The target is the CRISPR-associated endoribonuclease Cas6: MRFSVTYDVTGPAELPIDYRAGFVSLIKTALDKARSATSQSIDTAPLSFAIRFDRRPIIKDKKIIIGSNVRLYVSSASLMLGTLLYNSLLSIKEFPIYDTQIANPLVSHIKEEQLKRDCVIFATLSPIVIRHYQKRDQHVLPNEEGFTESFQNALSEEWALHNGDRLEDYGRISFEILKFKKVVMTHYGGLVLGFTGVLRMDAAPHVLKFFYQAGIGYRRSNGFGFVEVDVQ

The starting binder is a nanobody, numbered sequentially along its chain: EVQLAESGGGLVEPGGSLRLSCAASGRITIRIDMGWGRQAPGKQRELVATIDFHGFTSYVDSVKGRFTISRDNAKNTVYLQMNSLKPEDTAVYYCNAAERVNGFYYTDSWGQGTQVTVSS

Modelled complex:
Amino acid sequence: MRFSVTYDVTGPAELPIDYRAGFVSLIKTALDKARSATSQSIDTAPLSFAIRFDRRPIIKDKKIIIGSNVRLYVSSASLMLGTLLYNSLLSIKEFPIYDTQIANPLVSHIKEEQLKRDCVIFATLSPIVIRHYQKRDQHVLPNEEGFTESFQNALSEEWALHNGDRLEDYGRISFEILKFKKVVMTHYGGLVLGFTGVLRMDAAPHVLKFFYQAGIGYRRSNGFGFVEVDVQ
Amino acid sequence: EVQLAESGGGLVEPGGSLRLSCAASGRITIRIDMGWGRQAPGKQRELVATIDFHGFTSYVDSVKGRFTISRDNAKNTVYLQMNSLKPEDTAVYYCNAAERVNGFYYTDSWGQGTQVTVSS
């Protein structure tokens, strides 16, 4: 299930560069409202999100100056969780994000692409974060040693976490990073390395659908790994 | 690389309308925001309208309610419908393609521009 929420910015139009943490708090609040119907936590939720500003933010003094609107894109591999999040986010009429406030949620469904083939091209709407498969405290980029193993390990771990079985039991999975850019981010005061770009994945259609709906890589519920199907 | 070709500029009377078109070549992905900038004589180029792949639009205040940006993903084309034109809208209008890197960092491609003149 995929949807967007467009908010008015009703406070100072300014956020820290570490702005994702404020939207994590929003998602946590929405999940807490939904937990009376589910035991799902943010750390185990099969979801990803991305944040878009209506204007190009201007970087000034480790802050970003934003416009009058912000759009939150949400994707969930669980239809029940996605529906509960949809309703919970709609019910939160205003929410503080650092020194500003967002309000007046306008929620819209996003039509999902139908993945009927064993191949898909994904484009990132939020950066993908991959931990090194051996050096687990380090992030790895597509041009670095161990990336292929680390990416495969990330897919296997995500699948097992949410599906309870082995990804490898559903046939061969392959991928190619077609284009990427390194992204260095601050998140909760720490450094996060990831990438944005375009990737091909080859797998069974239901496997591709899961990664489309849940997102790819680590920290998906923190605003990373949201992908869209490149239909062009 | 995205290549951009603008058309639809011209001379118009105040209160008139024009529709600008931008044909894009190359791969337009969800990562590419499309837009229109303008540069009046003696002024810096300003981005006046943007549209993302999902149709999320933005306008500067001076054109809100008068200009409408739209896109046709099937034709790889972006439009700027300009209504209620004023002499201060006189500028060279440029198509823009921008790759968003991290919510606040962009890399731009610009077209050759098309002249819009609103004579009083």

All structures and binding changes described here come from computation, and none has been checked by experiment.

The first candidate is Y106L, in the binder's CDR3 loop, where the tyrosine rests against target R56. How does it compare with the starting design? It probably underperforms, so the start remains the running best. The leucine touches target K181 instead, and the salt bridge from binder D52 to target R52 disappears. A flat aromatic ring may suit the arginine better than a branched side chain does.

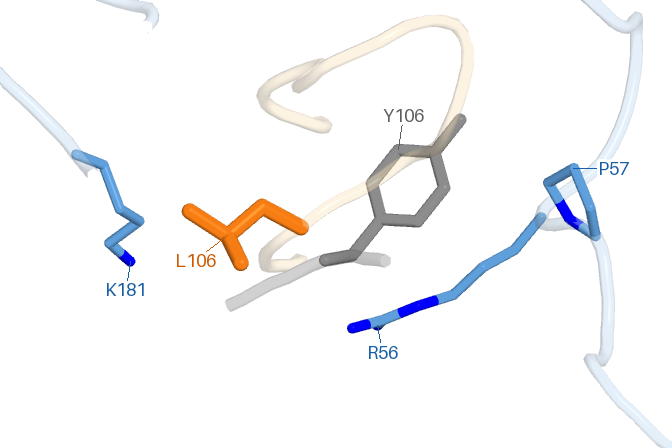
Y106L is shown with target R56, P57 and K181, with the old side chain gray, the new one orange and target residues blue. Here and below, any dashes link polar atoms that lie close in one sampled model; the discussion ignores those that don't recur across predictions.

Binder R100, also in CDR3, hydrogen-bonds to the backbone of target I51 and L125 while lying against the similarly charged R52. Is R100Y modelled as a tighter or a looser binder? Neither: predicted affinity is about the same, and arginine stays. The tyrosine keeps the bond to target I51 and touches R52 and L125. Relief from charge repulsion may balance the lost backbone bond.

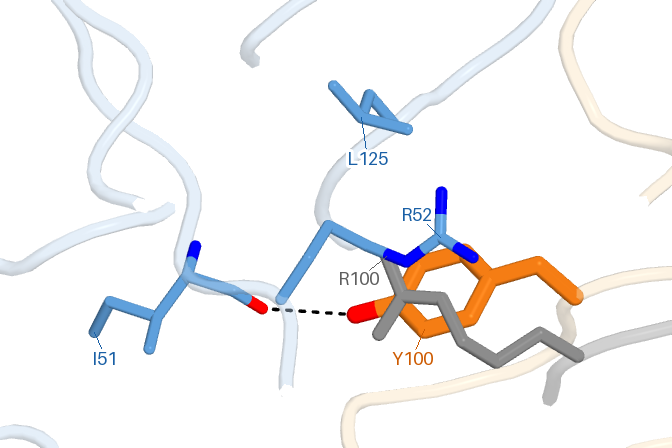
R100Y is shown with target I51, R52 and L125.

In CDR1, binder R31 lies against target A123, T196 and G197 and hydrogen-bonds to T124 and T196. In which direction does R31T push predicted binding? Sharply upward in the computation, making this the running best. The threonine gives up those hydrogen bonds and settles against target A123 and L125. A compact, neutral residue plausibly fits this nonpolar patch better than a long, charged one, whose hydrogen bonds may not repay the cost of leaving water.

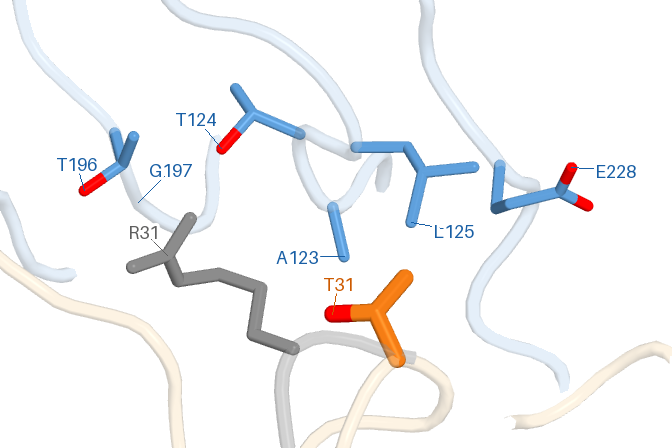
R31T is shown with target A123, T124, L125 and T196.

With T31 in place, binder R100 still lies beside target R52 and bonds to the backbone of L125. Would R100Y now be expected to raise or lower binding? Lower it, most likely, and by a lot. The tyrosine stays against target R52 but bonds to the backbone of F53, leaving L125. That departure may explain why a previously neutral substitution is costly in this background.

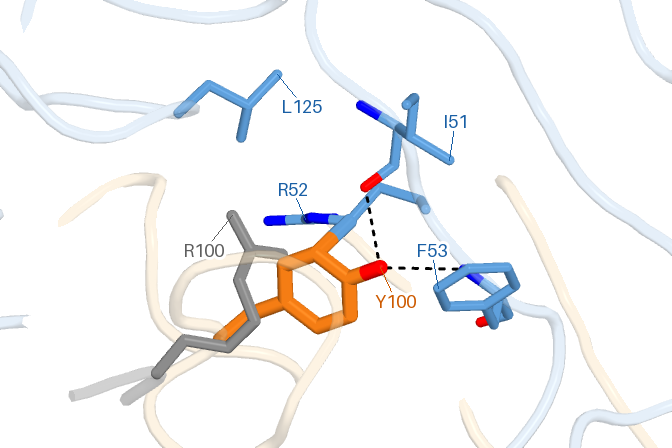
R100Y is shown with target I51, R52, F53 and L125.

Binder G103, in CDR3, has no lasting contact with the target. Is G103R predicted to strengthen or weaken binding? To weaken it greatly. The arginine bonds to the backbone of target I17 and touches Y19 and M185, but it also approaches the positive R20. Repulsion, or the loss of glycine's backbone freedom, could outweigh the added contacts.

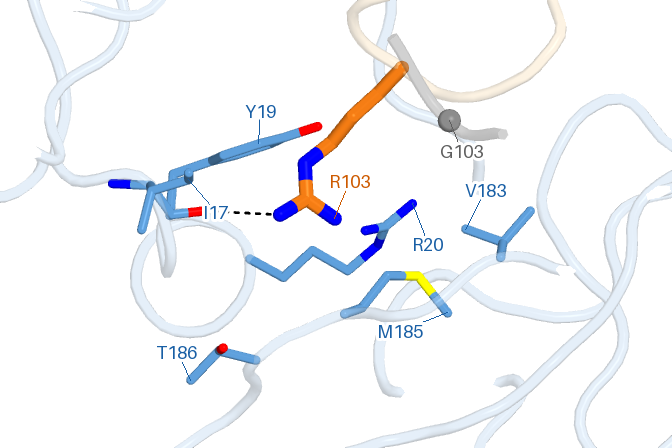
G103R is shown with target I17, Y19, R20 and M185.

In CDR2, binder D52 forms a salt bridge with target R52 and a hydrogen bond with target Y73. Would you call D52Y better, worse or a tie? Far worse, by prediction. The tyrosine instead meets target D54 and bonds to its backbone, while binder D33 also loses its bridge to target R52. The bulky, neutral ring seems to disrupt the acidic surroundings that hold this arginine.

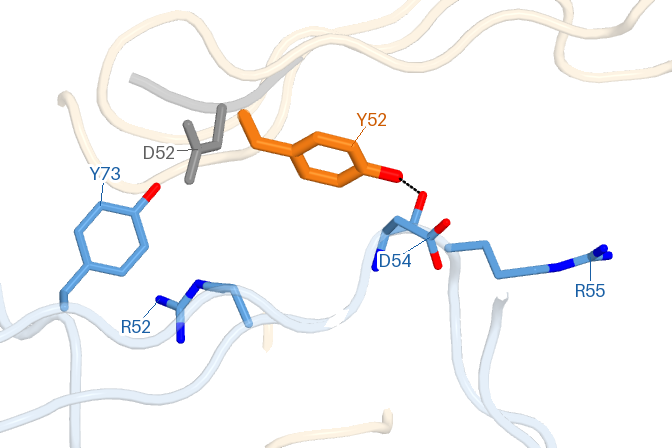
D52Y is shown with target R52, D54, R55 and Y73.

The next candidate, Y106K, replaces the binder's CDR3 tyrosine that leans on target R56. How does it measure up to the running best? It probably falls far short. The lysine cannot be placed reliably in the model, so contacts offer no explanation, although a positive charge near target R56 could be unfavorable.

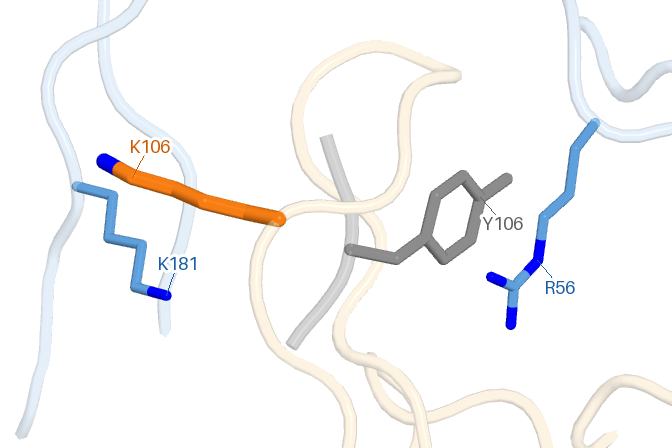
Y106K is shown with target R56 and K181.

Binder F56, in CDR2, spreads across target R52, F53, D54, N69, V70 and R71. Is F56G expected to make a tighter or a looser binder? A much looser one, as modelled. Glycine keeps no stable hold on this surface, and binder D52 loses its hydrogen bond to target Y73. The ring probably serves as an anchor that also steadies its neighbors.

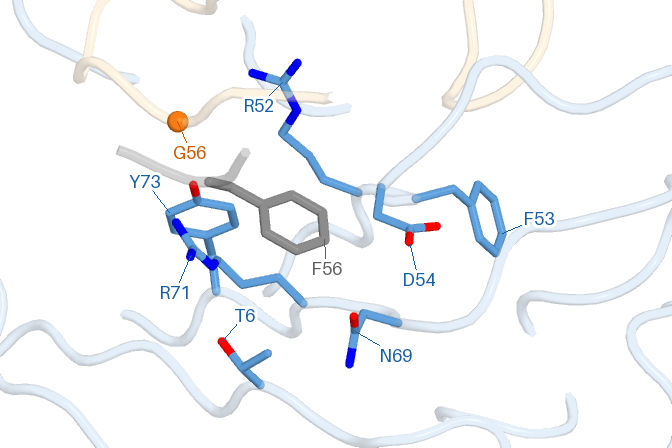
F56G is shown with target R52, F53, D54, N69 and R71.

D52G removes the binder side chain that pairs with target R52 and bonds to target Y73. Which way does it move predicted binding? Steeply downward, in the computation. The glycine only grazes target R52. Since both a large and a tiny replacement fare badly, size alone is an unlikely cause, and the aspartate's charge and hydrogen bonding appear to matter.

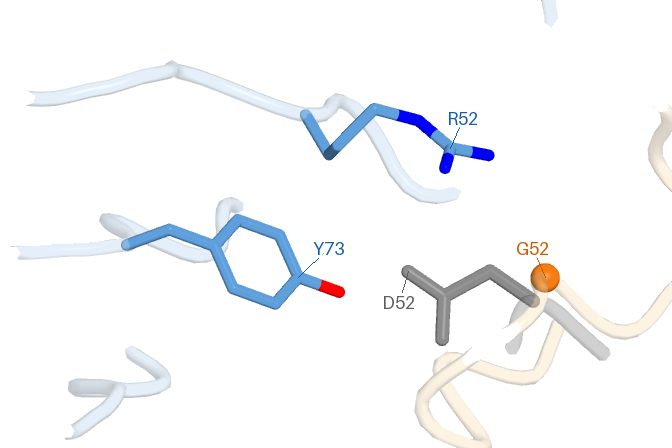
D52G is shown with target R52 and Y73.

Binder E99, in CDR3, makes a salt bridge with target K179. Should E99A be expected to raise or lower binding? Lower it, most likely. Alanine finds no consistent partner, and the other contacts are unchanged, which points to the missing charge pair as the cause.

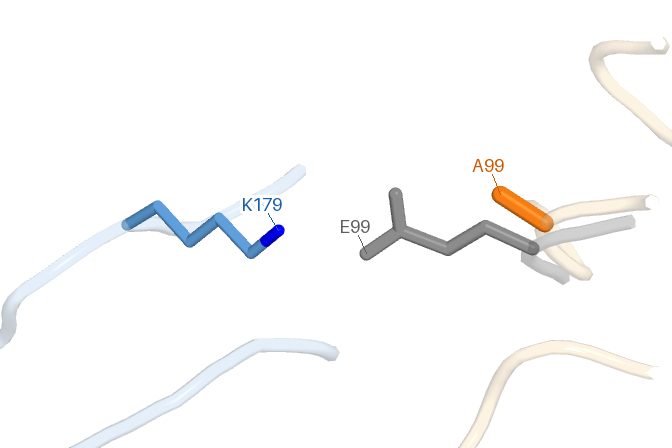
E99A is shown with target K179.

E99R reverses the charge of that same binder glutamate, the partner of target K179. Is it predicted to strengthen or weaken binding? To weaken it. The arginine puts a positive charge beside the lysine, and CDR1 loses contacts with target V198 and D230. Together with the alanine result, this suggests that the position needs an acid.

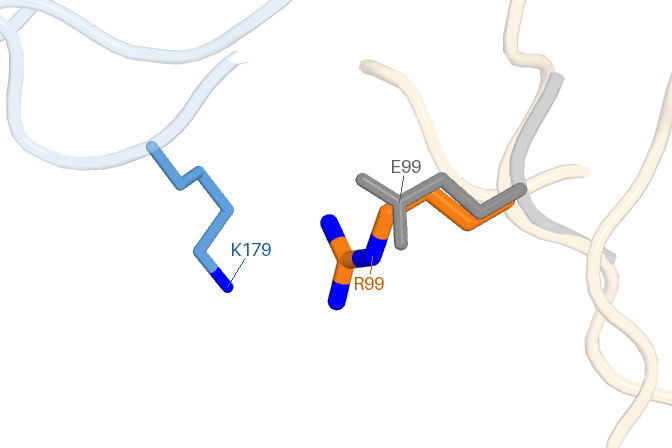
E99R is shown with target K179.

F56I puts a branched hydrophobic residue in place of the binder ring that covers target R52 to D54 and N69 to R71. Is it better, worse or a tie? The prediction is much worse. Isoleucine reaches only target R71. Being hydrophobic is apparently not enough here, where the surface seems to need the breadth of an aromatic ring.

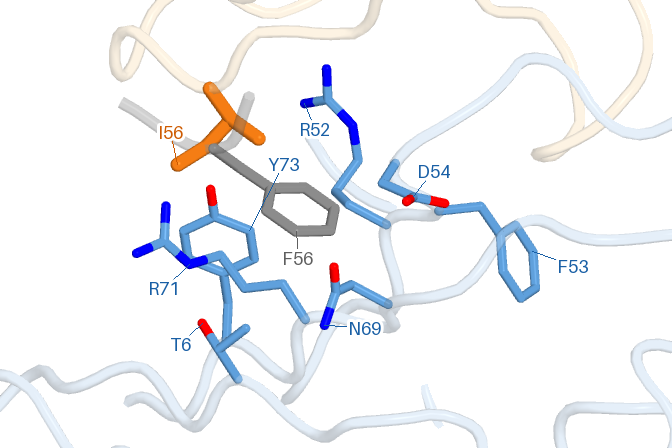
F56I is shown with target R52, F53, D54, N69 and R71.

In CDR3, binder F104 nestles among target Y19, P57, I59 and I64. How does F104Y fare against the running best? It probably does worse. Tyrosine keeps these partners and adds target I17, while CDR1 contacts shift. The local contacts do not explain the decline, though a polar hydroxyl may be costly in such a hydrophobic setting.

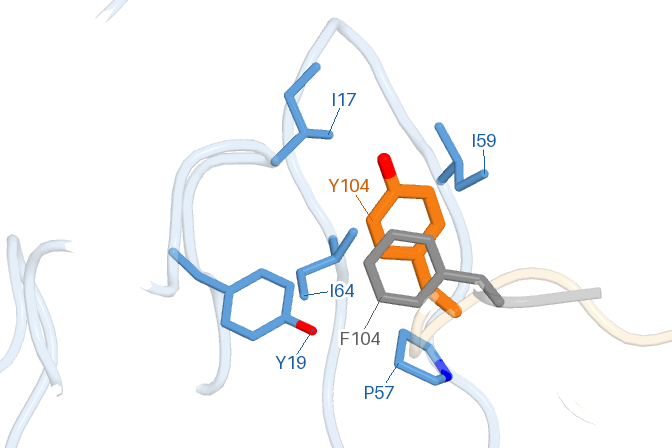
F104Y is shown with target I17, Y19, P57, I59 and I64.

Binder S58, in CDR2, touches target D54 and hydrogen-bonds to its backbone. Is S58N modelled as tighter or looser than the running best? Looser, according to the prediction. Asparagine still touches target D54 but loses the bond, and binder F56 slips away from target F53, N69 and V70. The smaller serine may make its bond while leaving room for the neighboring ring.

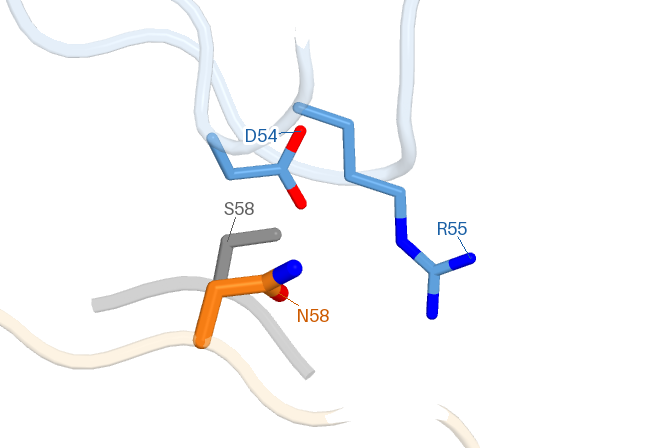
S58N is shown with target D54 and R55.

In CDR1, binder I30 lies along target E228, V229 and D230. In which direction does I30R shift predicted binding? Upward, as computed, so it joins R31T in the running best. The arginine stays against target E228, forms a salt bridge with E113 and bonds to the backbone of V229. Elsewhere, binder D61 pairs with target R55, although binder K64 also nears that positive charge. The gain plausibly comes from giving an acidic patch a long, basic partner.

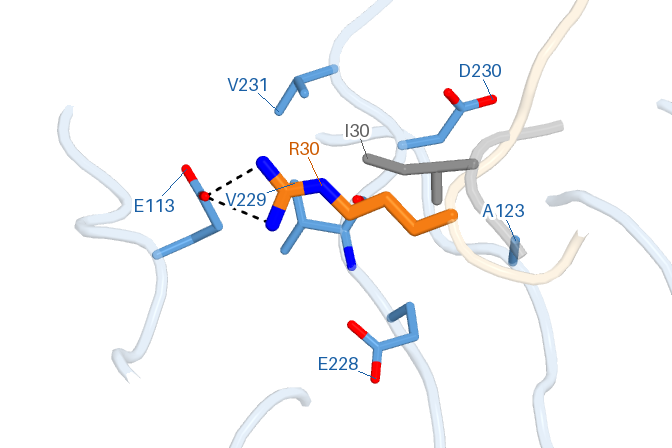
I30R is shown with target E113, E228, V229 and D230.

In this new running best, binder R100 remains next to target R52 and bonded to the backbone of L125. Would R100Y be expected to raise or lower binding here? It is predicted to lower it substantially. The tyrosine touches only target R52, which loses its salt bridge with binder D52. The substitution is tolerated only in the starting design, where tyrosine still reaches target L125, so that contact may matter more than avoiding repulsion.

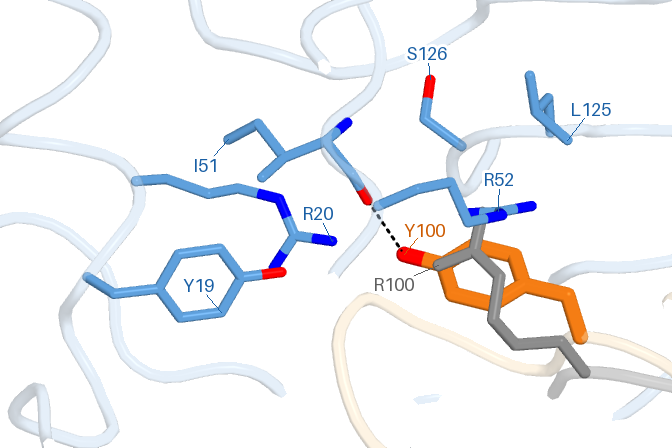
R100Y is shown with target I51, R52, L125 and S126.

Binder H54, in CDR2, touches target Y73, hydrogen-bonds to E228 and uses its own backbone to bond to R71. Is H54Y predicted to strengthen or weaken binding? To strengthen it, and the substitution is kept. Tyrosine loses the bond to target R71 but retains Y73 and the bond to E228, and extends to I110 and L125. The larger ring probably adds hydrophobic contact while still satisfying the glutamate.

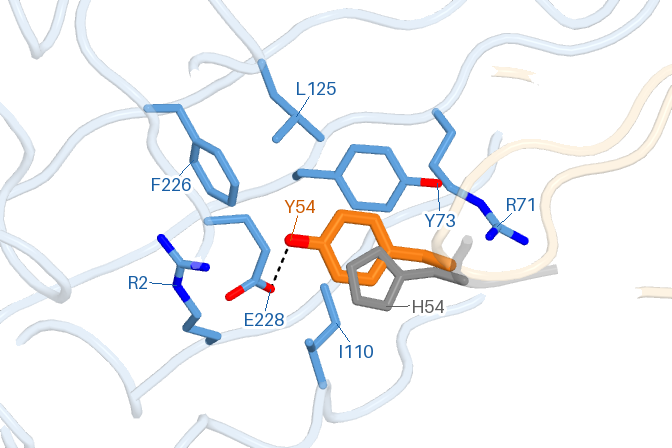
H54Y is shown with target R71, Y73, I110, L125 and E228.

The best design overall carries I30R, R31T and H54Y, and is predicted to bind far better than the start, with a confidently modelled interface: EVQLAESGGGLVEPGGSLRLSCAASGRITRTIDMGWGRQAPGKQRELVATIDFYGFTSYVDSVKGRFTISRDNAKNTVYLQMNSLKPEDTAVYYCNAAERVNGFYYTDSWGQGTQVTVSS

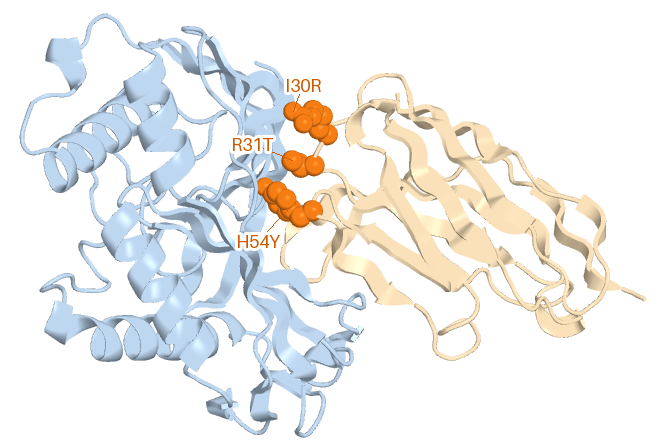
The final complex is shown with the target pale blue, the binder pale orange and the side chains changed by I30R, R31T and H54Y as orange spheres.

For this face of Cas6, the predictions favor matching charge patch by patch. In CDR1, that means arginine at binder position 30 for target E113, beside a small, neutral residue at 31 for target A123 and L125. In CDR2, they favor aspartate at 52 for target R52 and Y73, tyrosine at 54 to span target I110, L125 and E228, a broad phenylalanine at 56, and a small serine at 58 for the backbone of target D54. In CDR3, they favor glutamate at 99 for target K179, arginine at 100 for the backbone of target L125, phenylalanine at 104 for the hydrophobic patch around target Y19 and I59, and tyrosine at 106 against target R56.

The predictions argue against removing the binder's acids at 52 and 99, trading its rings at 56 and 106 for nonaromatic side chains, adding a hydroxyl at 104, or introducing positive charge at 99, 103 or 106. They also suggest that extra contacts alone do not ensure a gain, and that a substitution tolerated in one design needs checking again once another position changes.